The target is the Hydrolase 3 incomplete domain containing protein from Pandoravirus; the sequence shown may be only one domain of it.

Target sequence: MNDMETSPHSYPASLVVVFDLDDTLVRYTKRGAKVPRETWHALRRLHENGVQLYVVSYNPAAPFLVAQLGLSKYIDYIVTGVPPRTNLLDVLTTRVDLPPWFLYIDDRADNIKEIEAQWTEAECALVGPETTVSCQFIVEIILGS

The binder is a minibinder of 71 residues. Structures and binding outcomes alike are computed from modelled interfaces, not measured, so whether any of these designs really binds is unknown.

Starting binder: QTFTFTVEQDPDDPNRFLLTVTDPDGNIYEIVFVFDPDDNPDPKLPVEIEATYDPEKNVYLFRDIYEEDLQ

Predicted complex (target, then binder):
């Protein structure tokens, strides 16, 4: 099988994706924190295609979660701190050139509103509790832009 | 003006960790994290994580990767 994260559509040149961590990349169950299989495949596929991946989170444990769950090889920078969400992205831009158009993926609509107000060309997507960040999820964001 | 973080591993459950955060005023905030053992079969304490700190925004930026996470 071409793996489930593979799509015939190629990614745009110089694509950047910024993720929230909790309830976006990492899910919490009775057994503990985990990364869904489809999310693993999506991150791997994006990384293999040279996509730059960043995490922004209010969770002070974010770098520990990323490292412990084996995501460090896919995530180029992790930014954590206190609200507002835009401060996290502002600090990220001190190290990376964030293009005007990038994907921003978060489980909270209020975070998305903050990002949209300041980065007006960013393509933001909400991950609901019934959905998973997957290769198909990423492709649908790109095609809907 | 800075936060202090320590991580302790539960001796009876290697996937259970206690994060202790001490704020600049000395208030202590404790969080328990539990990892799914199927997703974290070889749990380890972090040795050290380097960060760049922005004191005006109270934001940390991390780039360094644990060596064990590359294996």
């Amino acid at each position: 099988m071409n793996d489930m994260e593979t799509s015939p559509h190629s990614y745009p040149a110089s694509l950047v994706v910024v993720f929230d961590l909790d309830d976006t990349l990492v899910r919490y169950t009775k057994r503990g924190a985990k990364v869904p299989r489809e999310t693993w495949h999506a991150l791997r596929r994006l990384h293999e295609n040279g996509v730059q991946l960043y995490v922004v989170s209010y969770n002070p444990a974010a770098p520990f979660l990323v490292a412990q769950l084996g995501l460090s090889k896919y995530i180029d920078y992790i930014v954590t701190g206190v609200p507002p969400r835009t401060n996290l992205l502002d600090v990220l831009t001190t190290r990376v050139d964030l293009p005007p158009w990038f994907l921003y993926i978060d489980d909270r609509a209020d975070n998305i509103k903050e990002i949209e107000a300041q980065w007006t060309e960013a393509e933001c997507a909400l991950v609901g509790p019934e959905t998973t960040v997957s290769c198909q999820f990423i492709v649908e964001i790109i095609l809907g832009s | 003006q800075t936060f202090t973080f320590t991580v302790e591993q539960d001796p009876d459950d290697p996937n259970r960790f206690l994060l202790t955060v001490t704020d600049p005023d000395g208030n202590i905030y404790e969080i328990v994290f539990v990892f799914d053992p199927d997703d974290n079969p070889d749990p380890k304490l972090p040795v050290e994580i380097e960060a760049t700190y922005d004191p005006e925004k109270n934001v940390y930026l991390f780039r360094d990767i644990y060596e064990e996470d590359l294996q």

The site on the target combines several surfaces. A helix and the loop before it offer a greasy ridge, including Pro60, Ala61, Pro63, Phe64, Leu65 and Leu69. A neighbouring strand carries the basic residues Arg31 and Lys34. A second strand, Tyr77 to Gly81, presents an edge for backbone pairing, and a further helix shows Asn87, Leu88, Asp90 and Val91. The binder meets this site mostly through its strands and the loops between them.

Each step below makes one or more replacements in the parent, meaning the best design so far. Replacements are carried forward only when the prediction improves on the parent.

## Step 1: V34A

Val34 lies in the binder's third strand. It packs against the target's Gly32 and pairs backbone to backbone with the target's Ala33. The replacement trims the side chain to a methyl group.

It is V34A that is being evaluated, and the resulting binder is predicted to be about as tight a binder of the target as the parent, which stays. Ala34 keeps the backbone pairing but loses the contact with Gly32. A likely reason for the small effect is that the backbone, which is unchanged, does much of the work here.

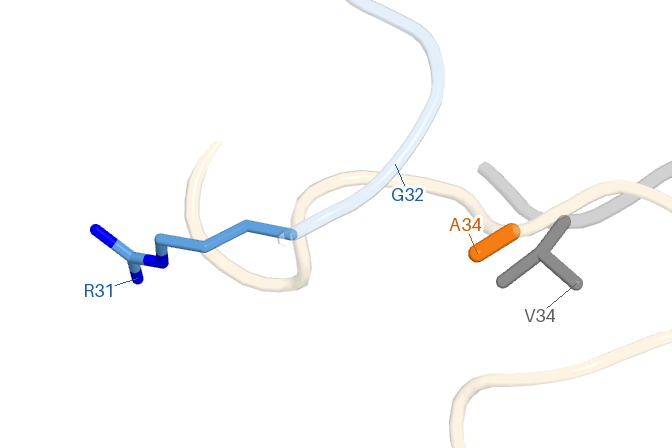
V34A in close-up, with the old side chain in gray, the new one in orange and the target's Arg31 and Gly32 in blue. Only one of the repeated predictions is pictured each time, with dashes for its possible hydrogen bonds; the text counts only contacts that most of the models share.

## Step 2: D36V/N58V

Asp36 sits in a binder loop, where it forms a salt bridge with the target's Arg31 and a backbone hydrogen bond with Ala33. Asn58, in the fifth strand, packs against the target's Val82. Both become valine.

For this binder, D36V/N58V is predicted to hinder binding, and by a large margin; the parent stays. Neither valine can be placed with confidence in the model. Valine has no charge to offer Arg31, which probably contributes, but the two replacements are not separated.

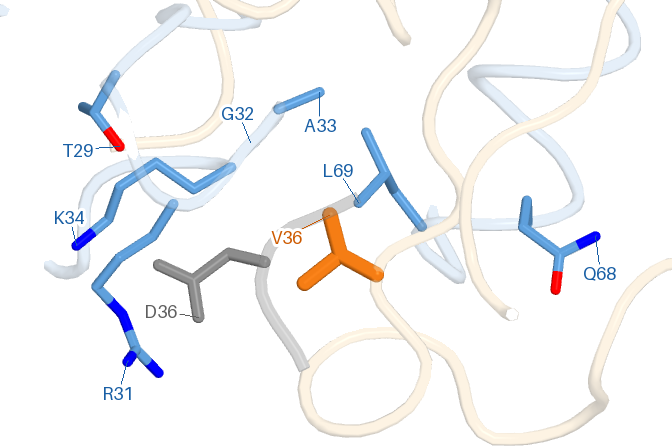
D36V, with the variant laid onto the earlier design's pose, near the target's Arg31, Ala33 and Lys34.

## Step 3: L19F

Leu19, in the second strand, packs against the target's Ala61. The replacement is a larger, aromatic side chain.

Regarding the target, the L19F variant is predicted to be about as good a binder as the parent, which is kept. Phe19 holds on to Ala61 and also reaches Phe64. Both side chains are nonpolar, which probably explains why the greasy surface accepts either.

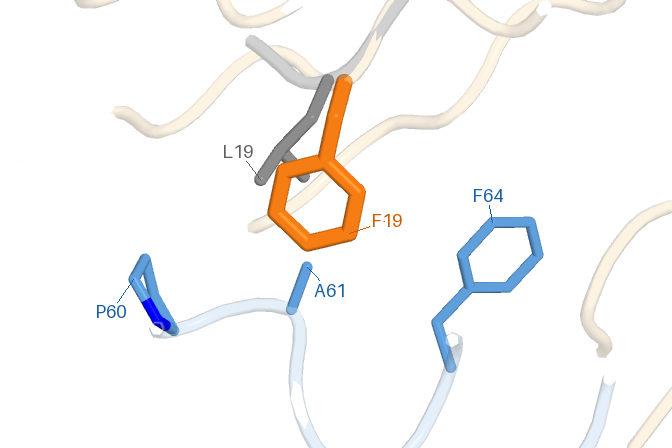
L19F beside the target's Pro60, Ala61 and Phe64.

## Step 4: I49V

Ile49, in the fourth strand, packs against the target's Pro63. Valine is one carbon shorter.

I49V is, by prediction, roughly binding-neutral, and the parent stays. Val49 no longer makes a steady contact with the target, while the binder's Phe5 takes up packing on Pro63. That substitution of one greasy contact for another may offset the loss.

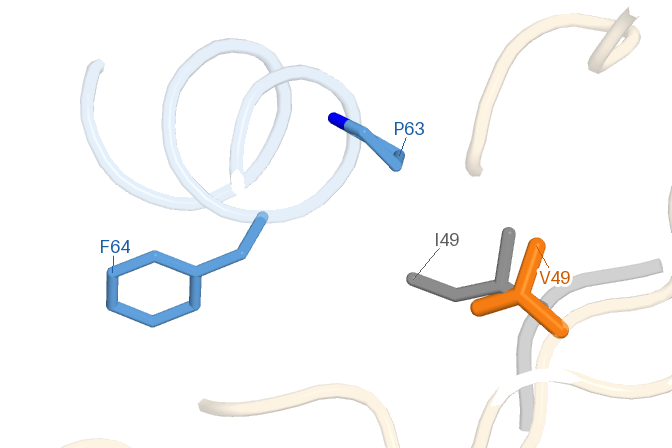
I49V beside the target's Pro63 and Phe64.

## Step 5: Y60H

Tyr60, in the fifth strand, pairs backbone to backbone with the target's Thr80. Its side chain makes no listed contact. Histidine is also a ring, but a smaller and more polar one.

If the binder takes on Y60H, its engagement with the target will likely be impaired, so the parent stays. His60 keeps the same backbone pairing, and the contacts do not explain the loss. The more polar ring may simply suit this position less well.

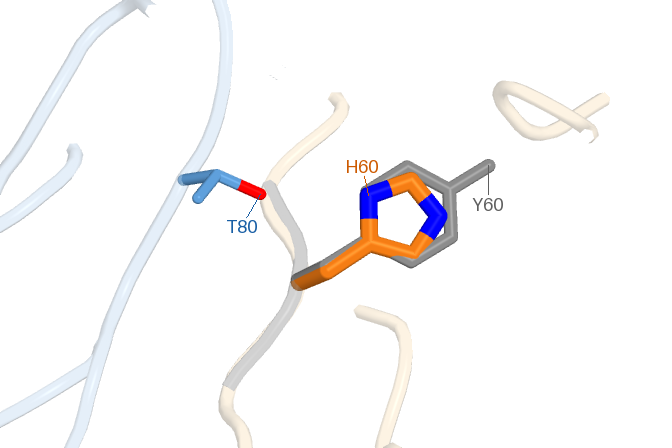
Y60H beside the target's Thr80.

## Step 6: D38E

Asp38, in a binder loop, forms a salt bridge with the target's Arg31. Glutamate carries the same charge on a longer side chain.

Summed up in a word, D38E is predicted to be neutral, or close to it, and the parent stays. Glu38 keeps the salt bridge with Arg31. Conserving the negative charge is the likely reason so little changes.

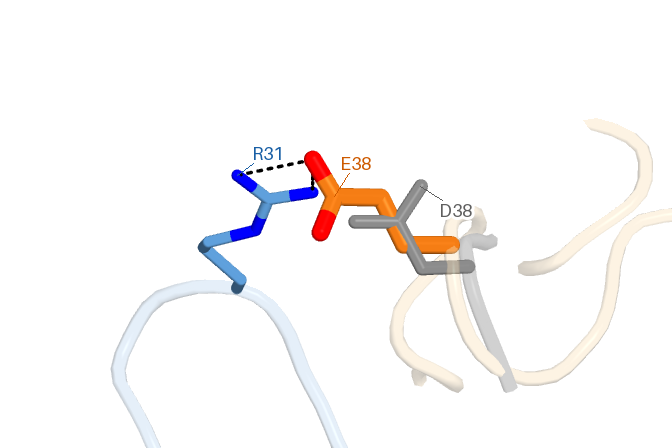
D38E facing the target's Arg31.

## Step 7: F35I

Phe35, in the loop after the third strand, packs against the target's Ala33, Phe64, Leu65, Gln68 and Leu69. The replacement is smaller and not aromatic, but still greasy.

It is F35I that is being evaluated, and the resulting binder is predicted to be a tighter binder of the target than the parent. F35I is carried forward. Ile35 keeps Leu65, Gln68 and Leu69 but gives up Ala33 and Phe64, while the binder's Leu19 and Ile31 now pack on Pro60. Ile35 itself touches less than Phe35 did, so the contacts do not clearly explain the gain.

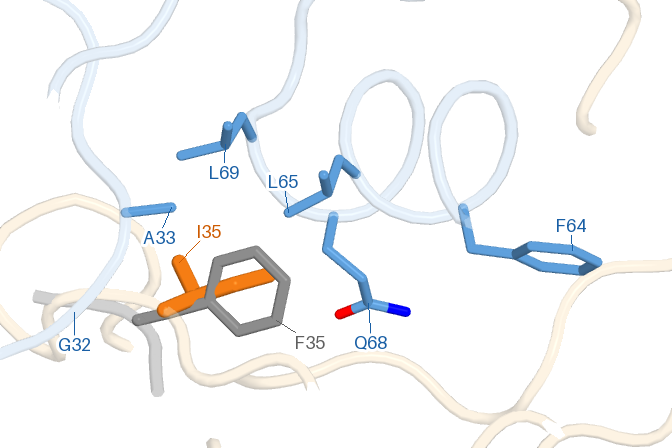
F35I beside the target's Phe64, Leu65, Gln68 and Leu69.

## Step 8: F33Y/D69I

Phe33, in the third strand, packs against the target's Ala61, Phe64 and Leu65. Asp69, near the binder's end, makes no steady contact. They become tyrosine and isoleucine.

For this binder, F33Y/D69I is predicted to hinder binding, and the parent stays. Tyr33 gains a hydrogen bond to the target's Asn59 and packing on Tyr28, but loses Phe64. Ile69 picks up Ala67. Elsewhere the binder's Asn40 and Lys44 lose their contacts with Gln68. Placing a polar hydroxyl against a greasy surface may carry a cost, though the pair leaves the blame unassigned.

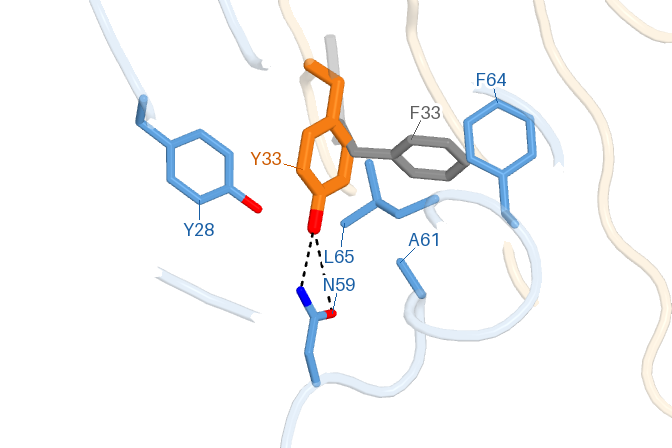
F33Y beside the target's Tyr28, Asn59, Ala61, Phe64 and Leu65.

## Step 9: V21I

Val21, in the second strand, only grazes the target's Pro60. Isoleucine adds one carbon.

Regarding the target, the V21I variant is predicted to be about as good a binder as the parent, which is retained. Ile21 now packs properly on Pro60. The side chain grows only slightly and stays nonpolar, which fits a small effect.

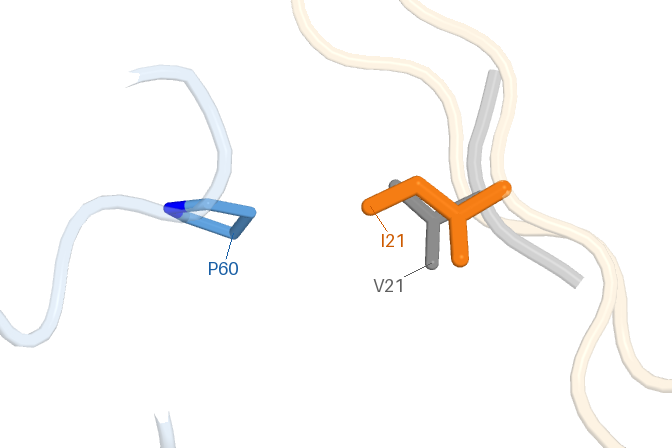
V21I beside the target's Pro60.

## Step 10: F33M/K57E

Phe33 again packs on the target's Ala61, Phe64 and Leu65. Lys57, in a loop, packs on Asn87 and Asp90. The replacements are methionine and glutamate.

F33M/K57E is a predicted loss for binding, and the parent stays. Met33 keeps only Leu65. Glu57 packs on Val91 but places a negative charge close to the target's Asp90. Repulsion between those like charges is a plausible reason, as is the lost aromatic packing; the pair does not tell them apart.

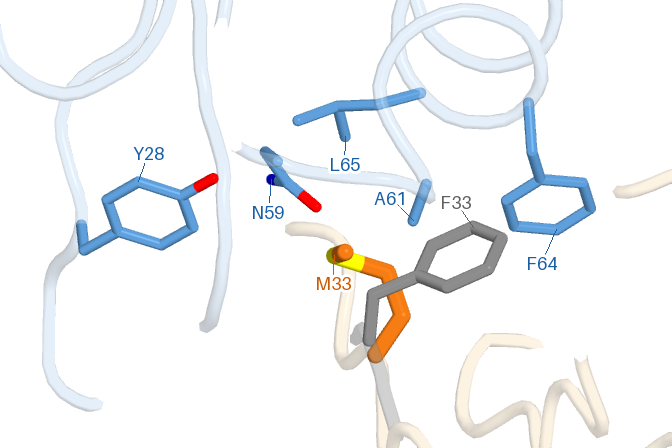
F33M beside the target's Ala61, Phe64 and Leu65.

## Step 11: V59F

Val59, in the fifth strand, packs against the target's Asn87, Leu88 and Val91. Phenylalanine is much bulkier.

If the binder takes on V59F, its engagement with the target will likely be impaired, and the parent stays. The modelled pose shifts, and Phe59 has no steady contact with the target. The ring is probably too large for the space that valine fills.

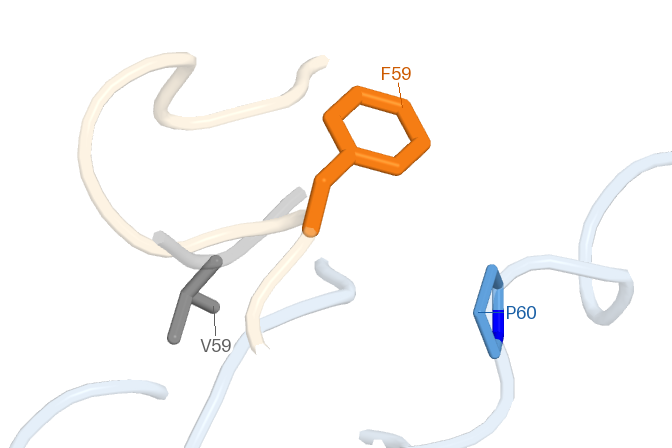
V59F, with the old binder laid onto the new pose, near the target's Pro60.

## Step 12: D39M

Asp39, in a binder loop, packs on the target's Lys34, and its side chain hydrogen-bonds to the backbone of Val35. Methionine is greasy and uncharged.

In a word, D39M is predicted to be worse, and the parent stays. Met39 still packs on Lys34 and adds Leu69, but the hydrogen bond to Val35 is gone. Removing a negative charge beside a lysine is a likely part of the cost.

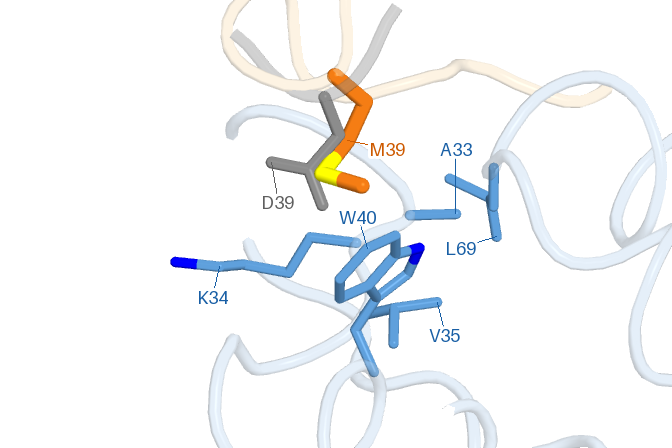
D39M beside the target's Lys34, Val35 and Leu69.

## Step 13: K57S/F62M

Lys57 packs on the target's Asn87 and Asp90. Phe62, in the fifth strand, packs on Pro63, Ile78 and Thr80 and pairs backbone to backbone with Ile78. They become serine and methionine.

It is K57S/F62M that is being evaluated, and the resulting binder is predicted to be a looser binder of the target than the parent, which stays. The pose shifts. Ser57 has only slight contact with Val91, and Met62 keeps Pro63 alone, without the backbone pairing. Both positions lose contact, so either or both may be responsible.

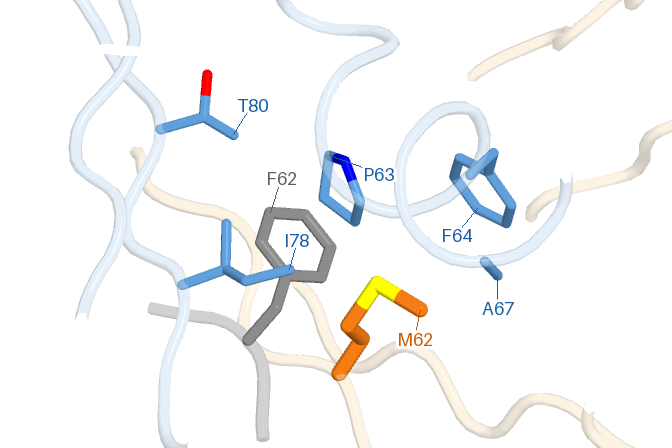
F62M beside the target's Pro63, Phe64, Ile78 and Thr80.

## Step 14: L19F/D69T

In the current parent, Leu19 packs on the target's Pro60, Ala61 and Phe64. Asp69 has no steady contact. They become phenylalanine and threonine.

For this binder, L19F/D69T is predicted to hinder binding, so the parent stays. Phe19 touches the same three target residues, and Thr69, like Asp69, touches nothing steadily. The contacts do not explain the loss. L19F alone is near neutral in Step 3, but that parent differs, so the fault cannot be pinned on D69T.

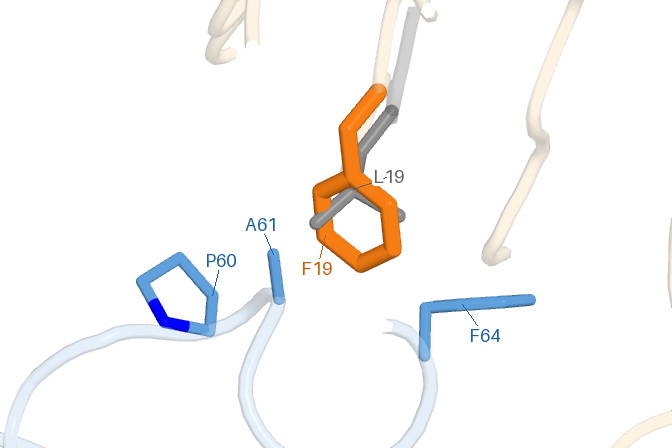
L19F, from the L19F/D69T variant, beside the target's Pro60, Ala61 and Phe64.

## Step 15: Y60F

Tyr60 still pairs through its backbone with the target's Thr80. Phenylalanine keeps the ring and drops the hydroxyl.

Regarding the target, the Y60F variant is predicted to be a better binder than the parent, and the replacement is carried forward. Phe60 shows the same backbone pairing and no new contact, so the contacts do not account for the gain. A less polar ring being favored here would fit both this result and that of Y60H.

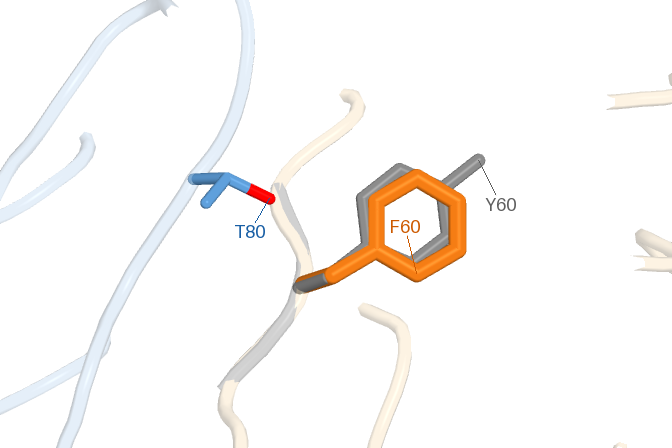
Y60F beside the target's Thr80.

## Step 16: D64Y

Asp64, late in the fifth strand, only brushes the target's Asp76. Tyrosine replaces a small acid with a large aromatic side chain.

D64Y is a predicted gain for binding, and it is carried forward. Tyr64 packs on the target's Pro63, Val66, Ser72 and Ile78, and its side chain hydrogen-bonds to the backbone of Pro63. The broad, mostly greasy contact made by the ring is the likely reason.

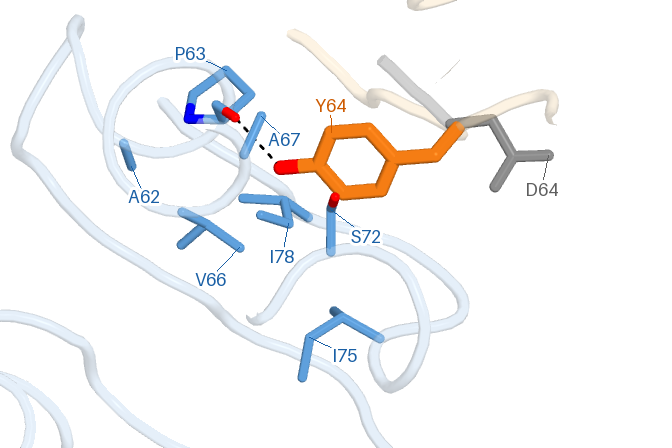
D64Y beside the target's Pro63, Val66, Ser72 and Ile78.

## Step 17: V59I

Val59 packs on the target's Asn87, Leu88 and Val91. Isoleucine is only slightly larger.

If the binder takes on V59I, its engagement with the target will likely be preserved, more or less unchanged; the parent stays. Ile59 touches the same three residues. The modest increase in size seems to be tolerated, unlike the bulk of phenylalanine.

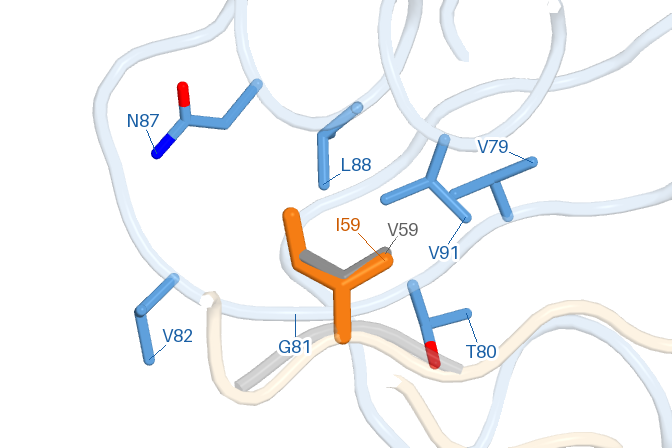
V59I beside the target's Asn87, Leu88 and Val91.

## Step 18: K57R/F62H

Lys57 packs on the target's Asn87. Phe62 packs on Pro63, Phe64, Ile78 and Thr80 and pairs through its backbone with Ile78. They become arginine and histidine.

In a word, K57R/F62H is predicted to be neutral, or nearly so, and the parent stays. Arg57 keeps its positive charge and adds contacts with Asp90 and Val91. His62 loses Phe64 but retains the backbone pairing and gains a hydrogen bond to Thr80. Gains and losses may balance, though the two replacements are not separated.

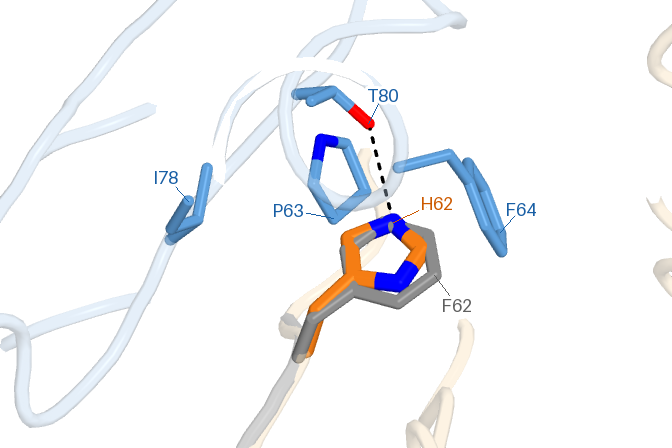
F62H beside the target's Pro63, Phe64, Ile78 and Thr80.

## Step 19: I35F/A51P

Ile35 packs on the target's Gln68 and Leu69. Ala51, in the fourth strand, has no steady contact. They become phenylalanine, the residue originally at position 35, and proline.

It is I35F/A51P that is being evaluated, and the resulting binder is predicted to be a tighter binder of the target than the parent. Both replacements are carried forward. Phe35 packs on Leu69 alone, and Pro51 touches nothing steadily. Elsewhere, the binder's Asp13 gains a salt bridge with Arg31, which may help, but the contacts do not show which replacement matters.

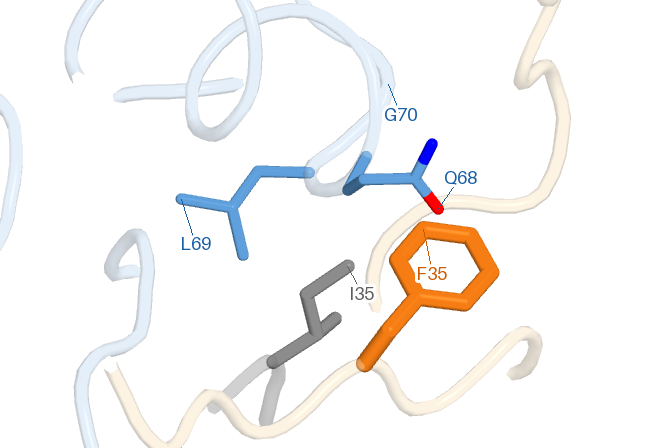
I35F, with the old binder laid onto the new pose, near the target's Gln68 and Leu69.

## The final design

The design from Step 19 is the overall best, predicted to be far better than the start. It differs from the start by A51P, Y60F and D64Y, with Phe35 restored.

Final binder: QTFTFTVEQDPDDPNRFLLTVTDPDGNIYEIVFVFDPDDNPDPKLPVEIEPTYDPEKNVFLFRYIYEEDLQ

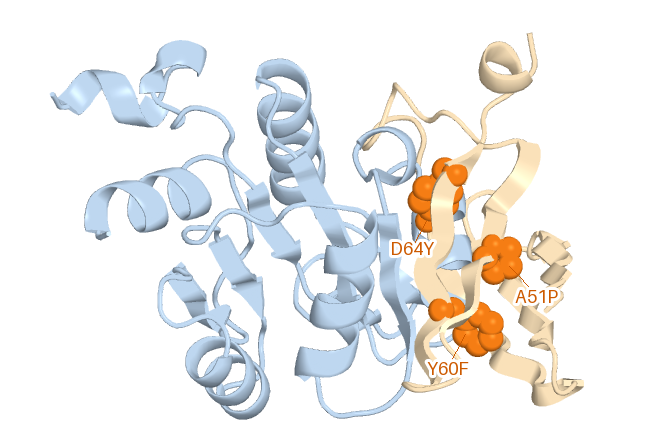
The whole final complex, with the target in pale blue, the binder in pale orange and the side chains that differ from the start as orange spheres.

## What this target wants from a binder

The predictions favor a greasy, well-fitted face against the target's Pro60 to Leu69 ridge. Positions 19, 21 and 49 tolerate modest changes among nonpolar side chains, although L19F appears once in a losing pair. Phenylalanine is the safer choice at 33, since tyrosine and methionine both appear there only in losing pairs. Position 35 accepts isoleucine or phenylalanine, with no clear preference between them.

The fifth strand carries much of the interface. Position 59 suits valine or isoleucine, not phenylalanine. Position 60 favors phenylalanine over tyrosine, and tyrosine over histidine. Position 62 needs to keep its backbone pairing with Ile78; phenylalanine does so, while methionine loses it in a losing pair. Position 64 favors tyrosine, whose ring covers Pro63 and Ile78.

Charge should complement the target. Acidic side chains suit 36, 38 and 39, near Arg31 and Lys34, though the evidence at 36 comes from a pair. At 57, a positive side chain near Asp90 looks safer than glutamate or serine, but every test there is also paired.

What to avoid, then, is lost charge beside the basic strand, an acid facing Asp90, and excess bulk at 59. The benefit of proline at 51 remains unproven, because it is never tested alone.